Designing a minibinder against a bacterial sugar O-acetyltransferase

The target was a bacterial sugar O-acetyltransferase: MLINFLKRYSYKQILLLFIEDHLQFLLGPLPSYEGIIARRLMYKIFLKLGKGSIIYHHVIFTHGFNIKIGNYFSPNCGTHIDGRGGVEIGDYVLIGPNVFIASSNHVVRTREPRINFPHIPKPTYIGSNVWIGANTVVCPGVKIGDNSIVAAGSIVTKDVAHNVIVAGNPARVTRTF

The starting minibinder was: SREERFQLAVEALKKAKSPQEFMAAASPVMFHSSPEEGRRVFREQARVAPSPDFRDIARAFLS

Co-folded model of the target and the binder:
């Protein structure tokens, strides 16, 4: 268990995982505008994060060294972005509360313990001017095009074109512009 | 300043001639406003915007 963890990461990555865990423990719960300012400034230590972010309290980034985010990013509380397989996010992306953005799957073997399943990296991409509604799951490897809206409560299992609204589980196009 | 970016985004939203232009302005409107102020803008657009597509986009931001 611990040996497999150490084999997966470089020493620099282990240091960055330590930093992201502690910074998020200390700064993640901070409410109000002072919390937003603290996270905007200090989260750049473990994230590639553009200017002007509004990161609400209790937003969690994991594997931040594999996450790249543009300008004017706004994830709401309870949202989790996992960069294990890579996540890239453009400019002016608004994310509602309790959204999960994944970037890896386990290889599923029905006769083996789950802890032995290797991760399959599936980089996830979100364009610019995208709004992702509350309680949405973005599955690994999904590409969401520019100027698109993912309605609240959606499960996005396939790529989303640019200039659409998608909704549902699984998410389907409901409007094209 | 934030207020200036907000007013420019609202102007761009009102001047939009396509759903793409409207959507491109919508995210900055929400980003640079207080939540109440942004929702007020989109409530108005949901009622009065000239295109059904613009009204649907505005409603989506209101969830």
């Amino acid at each position: 268990m611990l040996i497999n963890f150490l084999k997966r990461y470089s020493y620099k990555q282990i240091l960055l995982l330590f930093i992201e865990d502690h910074l998020q423990f200390l700064l993640g719960p901070l409410p109000s505008y002072e919390g937003i300012i603290a996270r905007r400034l200090m989260y750049k230590i473990f994230l590639k994060l553009g200017k002007g972010s509004i990161i609400y309290h209790h937003v969690i980034f994991t594997h931040g060294f594999n996450i790249k985010i543009g300008n004017y990013f706004s994830p709401n509380c309870g949202t989790h972005i996992d960069g294990r397989g890579g996540v890239e996010i453009g400019d002016y992306v608004l994310i509602g509360p309790n959204v999960f953005i994944a970037s890896s799957n386990h290889v599923v073997r029905t006769r083996e313990p789950r802890i032995n399943f290797p991760h399959i990296p599936k980089p996830t991409y979100i364009g610019s001017n995208v709004w992702i509604g509350a309680n949405t799951v973005v599955c690994p490897g999904v590409k969401i095009g520019d100027n698109s809206i993912v309605a609240a409560g959606s499960i996005v299992t396939k790529d989303v074109a640019h200039n659409v609204i998608v909704a549902g589980n699984p998410a389907r196009v409901t409007r094209t512009f | 300043s934030r207020e200036e970016r907000f007013q420019l985004a609202v102007e761009a939203l009102k001047k939009a001639k396509s759903p793409q232009e409207f959507m491109a302005a919508a995210s900055p409107v929400m980003f640079h406003s207080s939540p109440e102020e942004g929702r007020r803008v989109f409530r108005e657009q949901a009622r009065v915007a000239p295109s059904p597509d613009f009204r649907d986009i505005a409603r989506a931001f209101l969830s």

All structures and binding changes described here were predicted by computation, not measured.

The first variant made two changes to the binder, A24Q in helix 2 and D56E in helix 4. A24 had grazed the target's N129 and N147, while D56 formed a salt bridge with its R175. As a result of the pair, predicted affinity increased, and this became the incumbent, the best design so far. Q24 still only grazed its neighbours, and E56 lay against R175 without the bridge. The binder's M23 gained contact with the target's F177, which may have helped.

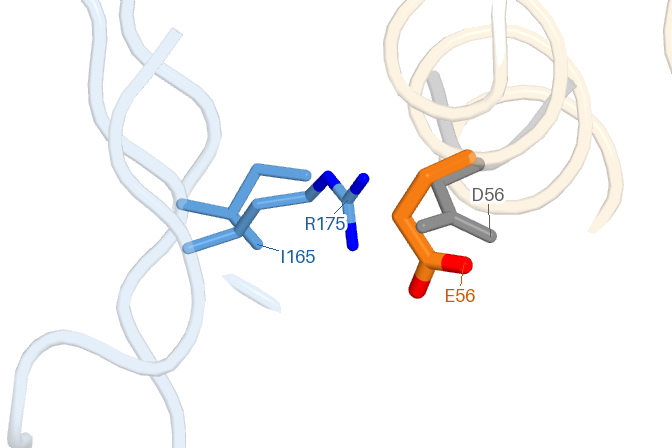
D56E beside the target's I165 and R175, with the old side chain gray, the new one orange and target residues blue. Here and below, any dashes link polar atoms that lie close in one sampled model; the description keeps to bonds found in a majority of the models.

Next came F31H and F61M. F31 had sat among the target's I54, Y72, F73, S74 and Y92, and F61 against its W131. The model marked this as probably a better binder, and both changes were kept. H31 touched fewer residues but hydrogen-bonded to the target backbone at G52 and Y72, while M61 stayed on W131. Either the new bonds or methionine's flexibility could have been responsible.

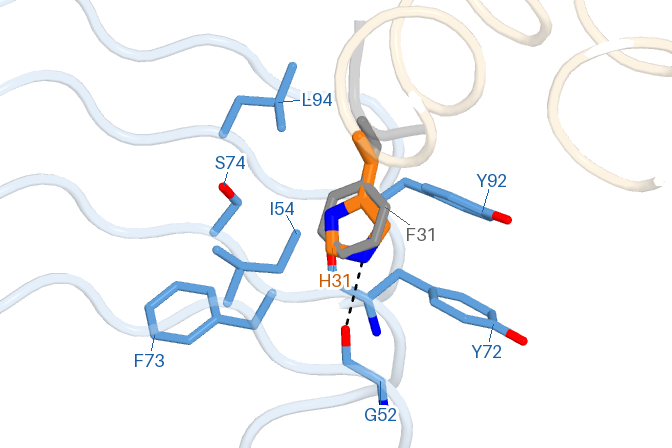
F31H among the target's G52, I54, Y72 and Y92.

R2E and R5F changed helix 1, where R2 brushed the target's I54 and R5 hydrogen-bonded to its Y72, close to the like-charged K51. They sharply weakened predicted binding, and the model could not place the binder reliably. Losing the bond to Y72 may have outweighed any relief from charge repulsion.

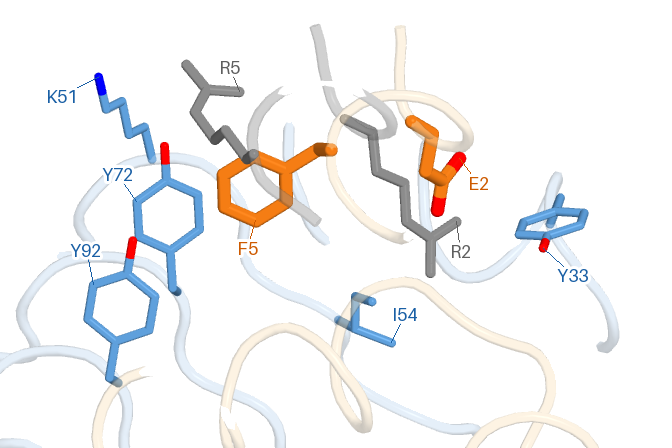
R5F and R2E near the target's K51, I54 and Y72.

Q24A and P28A trimmed two helix 2 residues, one skimming the target's N129 and N147, the other resting on its Y92. With them, predicted affinity fell steeply. A28 hardly reached Y92, and the binder's H31 lost its bond to Y72, suggesting that this stretch of helix had loosened.

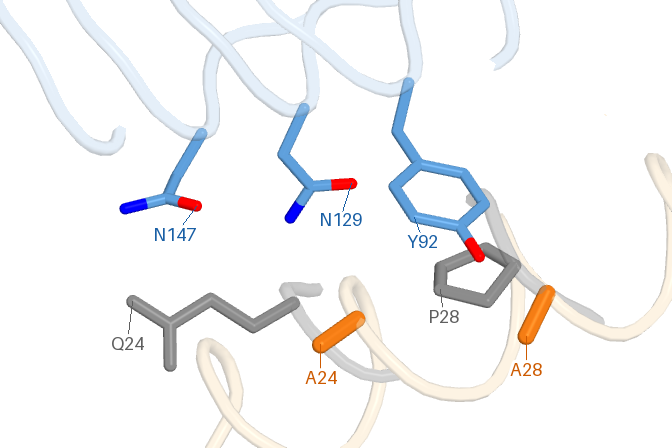
P28A and Q24A beside the target's Y92, N129 and N147.

S27A and H31F replaced a serine lying against the target's Y92 and N129 and the histidine bonded to its backbone. The verdict was probably a worse binder. A27 made only glancing contacts, and F31 regained F73 and S74 but could not form the hydrogen bonds. Either loss might have mattered.

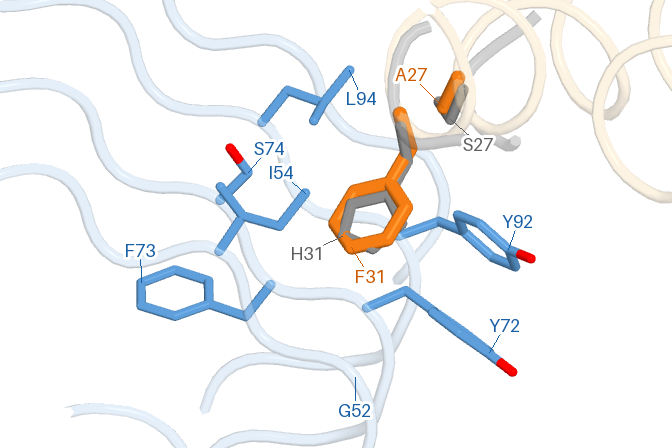
H31F and S27A near the target's Y72, F73, Y92 and L94.

Q20R and P28G altered a glutamine at the fringe of the target's N147 and N163 and the proline on Y92. The changes greatly weakened modelled binding. R20 reached N147, but G28 made no lasting contact and the binder's H31 slipped off Y92. As with alanine, a small residue at 28 seemed to leave that tyrosine poorly covered.

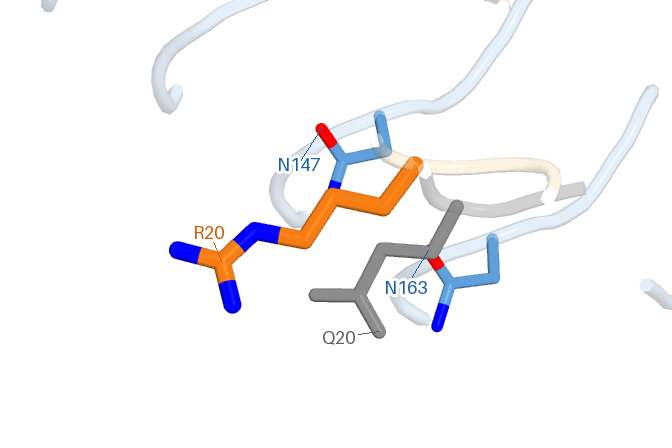
Q20R beside the target's N147 and N163.

In helix 4, E56V and I57W replaced the residues lying on the target's R175 and F177, respectively. Predicted affinity dropped sharply as a result, with no dependable binding pose. Tryptophan may have been too bulky, and valine removed a negative charge beside the arginine.

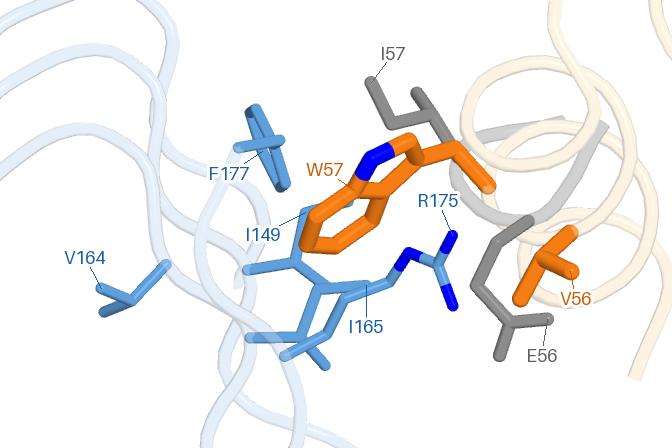
I57W and E56V laid onto the earlier design's pose, near the target's I149, R175 and F177.

D53E and I57V were subtler. Both original residues touched the target's F177, and D53 also formed a salt bridge with its R175. The model rated this as probably a much worse binder. E53 kept the bridge but left F177, and although V57 touched I149 and F177, the binder's A60 lost I149. Charge pairing alone apparently could not hold the fit.

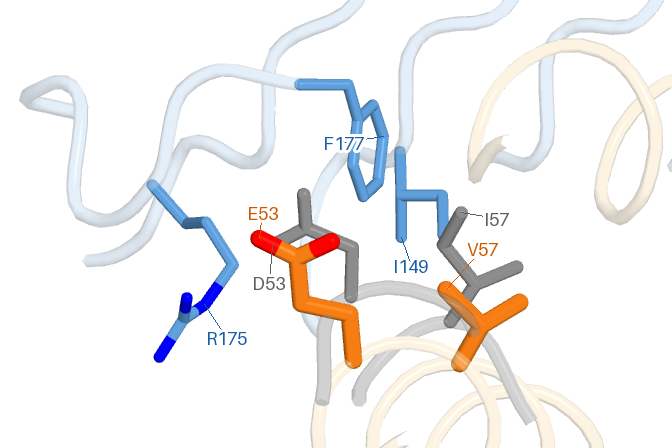
I57V and D53E beside the target's I149, R175 and F177.

Q20T and S27V returned to helix 2, where Q20 skimmed the target's N147 and N163 and S27 lay against its Y92 and N129. They improved predicted binding and entered the incumbent. T20 hydrogen-bonded to N163, and V27 added contact with L94, a strand residue suited to a nonpolar partner. New backbone hydrogen bonds from the binder's Q24 to N129 and its A60 to W131 suggested that both helices had settled closer.

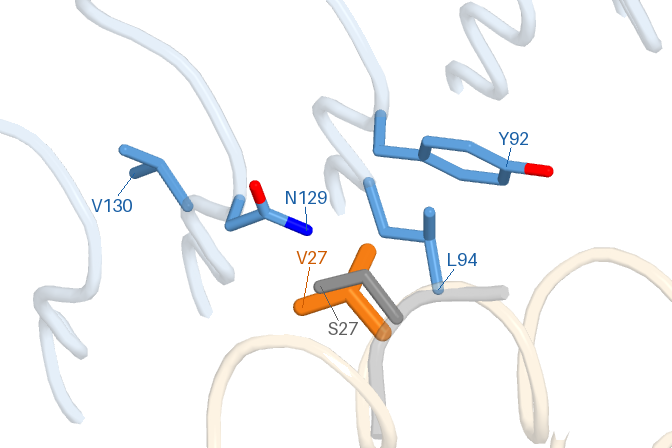
S27V among the target's Y92, L94 and N129.

M23S and H31T shortened two well-connected residues. M23 spanned the target's N147, I149 and F177, while H31 occupied the site around its Y72. Computed affinity decreased greatly, and no convincing pose emerged. The small polar replacements probably could not fill either space.

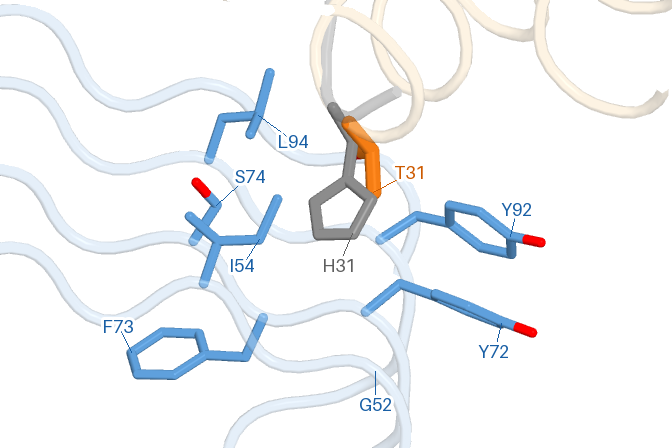
H31T near the target's G52, I54, Y72 and L94.

P28M and D53K replaced the proline on the target's Y92 and the aspartate paired with its R175. This was probably a far worse binder, according to the model, which found no trustworthy pose. Putting lysine next to arginine likely turned attraction into repulsion, though M28 may have contributed.

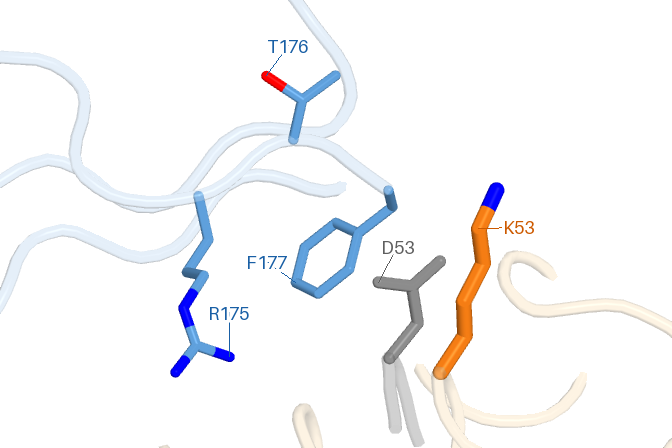
D53K beside the target's R175, T176 and F177.

E56V and I57L revisited the residues on the target's R175 and F177. They weakened predicted binding by a wide margin. V56 still touched R175 and L57 reached I165 as well as F177, but the binder's D53 left F177 and its A60 lost the bond to W131. Even an isomer of isoleucine may have shifted the helix, although the lost charge was an equally plausible cause.

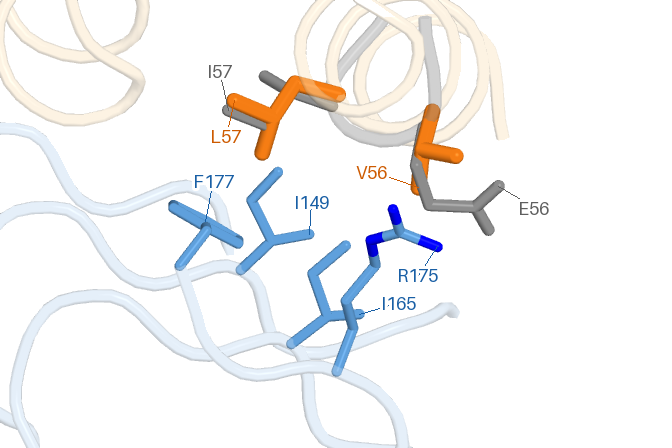
I57L and E56V near the target's I149, I165, R175 and F177.

V27R and E56D changed the valine nestled among the target's Y92, L94 and N129 and the glutamate on its R175. As a result, predicted affinity plunged. D56 restored a salt bridge and R27 hydrogen-bonded to the target's S74 and Y72 backbone, but the pose shifted, breaking the bonds to N163 and N129. Arginine was probably too long for the valine's place.

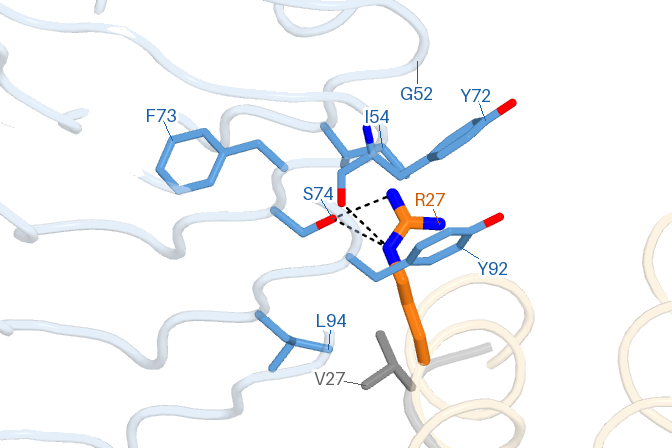
V27R near the target's Y72, S74 and L94, with the old binder laid onto the new pose.

R2W and I57M replaced residues that brushed the target's I54 and rested on its F177, respectively. The model's call was probably a much weaker binder. W2 packed against I54 and M57 stayed on F177, yet the binder's D53 lost F177 and its H31 lost L94. These modest differences did not clearly explain so large a drop.

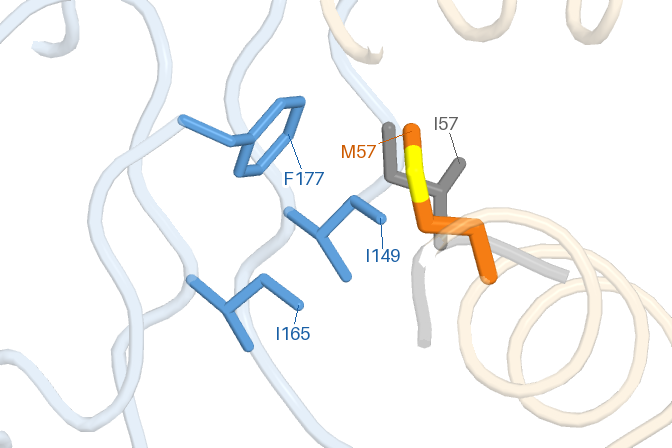
I57M beside the target's I149, I165 and F177.

P28H and E56H put histidines in place of the residues on the target's Y92 and R175. The pair strongly reduced predicted binding. Each histidine hydrogen-bonded to its partner, but the binder's M23 left F177, and bonds to N129 and Y72 disappeared. The new bonds seemed to come at the expense of the surrounding fit.

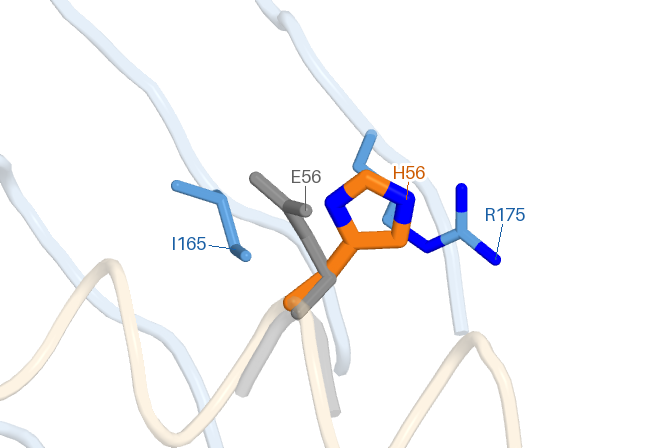
E56H beside the target's I165 and R175.

Q24N and I57M changed the glutamine whose backbone bonded to the target's N129 and the isoleucine on its F177. Expected affinity decreased steeply. N24 hydrogen-bonded to N129 and M57 touched F177, but contacts from the binder's M23 to F177, H31 to L94 and A60 to W131 were lost. With every replacement of I57 having accompanied a large loss, its particular branched shape appeared to matter.

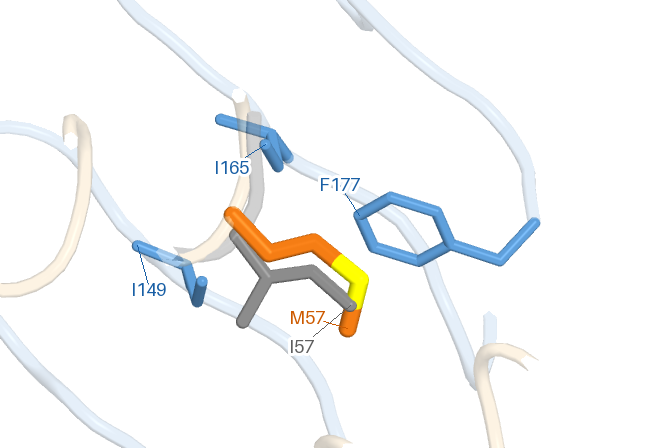
I57M near the target's I149, I165 and F177.

P28R and H31F replaced the proline on the target's Y92 and the histidine bonded to its G52 and Y72. The model judged this probably a better binder, and it became the incumbent. R28 lay against Y92, F31 packed among I54, Y72, S74 and L94, and the binder's M61 gained I149. Arginine can stack on an aromatic ring, which may have offset the lost hydrogen bonds. H31F had earlier been part of a losing pair, so its effect may have depended on its neighbours.

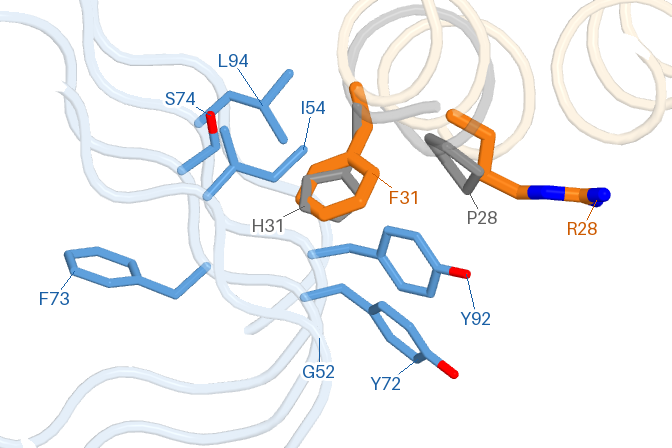
H31F and P28R near the target's I54, Y72, Y92 and L94.

T20Q and A60H altered the threonine bonded to the target's N163 and the alanine against its I149 and I165. They weakened predicted binding. Q20 bonded to the F177 backbone instead, and H60 kept both isoleucine contacts while its backbone bonded to W131. The binder's M61 lost I149, however, hinting at crowding.

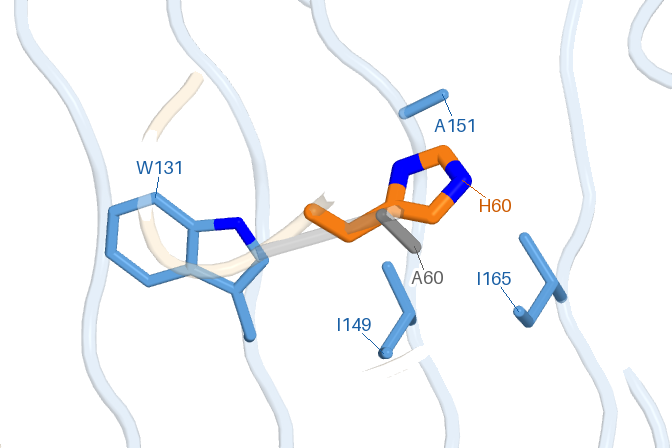
A60H among the target's W131, I149, A151 and I165.

E56Q and A60H neutralized the glutamate on the target's R175 and enlarged the same alanine between its I149 and I165. As a result, predicted affinity decreased. Both new residues kept those partners, but the binder's M61 again lost I149. The repeat pointed toward histidine being too large here, though it was never tried alone.

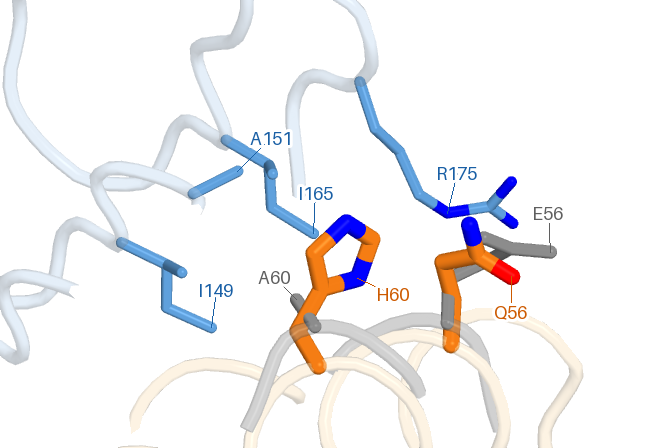
A60H and E56Q near the target's I149, I165 and R175.

The best design overall was the incumbent formed by P28R and H31F. It differed from the start by Q20T, A24Q, S27V, P28R, D56E and F61M, with F31 restored, and was predicted to bind far better, through a confidently modelled interface.

Its sequence was: SREERFQLAVEALKKAKSPTEFMQAAVRVMFHSSPEEGRRVFREQARVAPSPDFREIARAMLS

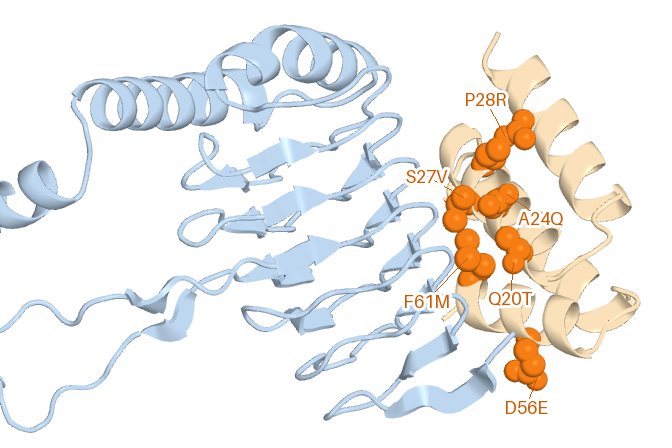
The final complex, with the target pale blue, the binder pale orange and side chains that differ from the start as orange spheres.

The predictions favored a binder that laid helices 2 and 4 snugly across the target's strands and loops, though paired changes left each residue's share uncertain. On helix 2, they favored threonine at 20 to bond with the target's N163, a long nonpolar M23 over its I149 and F177, and Q24 and a compact V27 by its N129. Arginine or proline suited position 28 against the target's Y92, and a ring, phenylalanine or histidine, suited 31 beside its I54 and Y72. On helix 4, they favored acidic D53 and E56 by the target's R175, isoleucine at 57 on its F177, a small A60 against its I149 and I165, and methionine at 61 on its W131.

The predictions argued against small residues at 23, 28 or 31, arginine at 27, a positive charge at 53, bulk at 60, replacing I57, and removing both helix 1 arginines. An added hydrogen bond or salt bridge was no guarantee of better predicted binding when the packing around it suffered.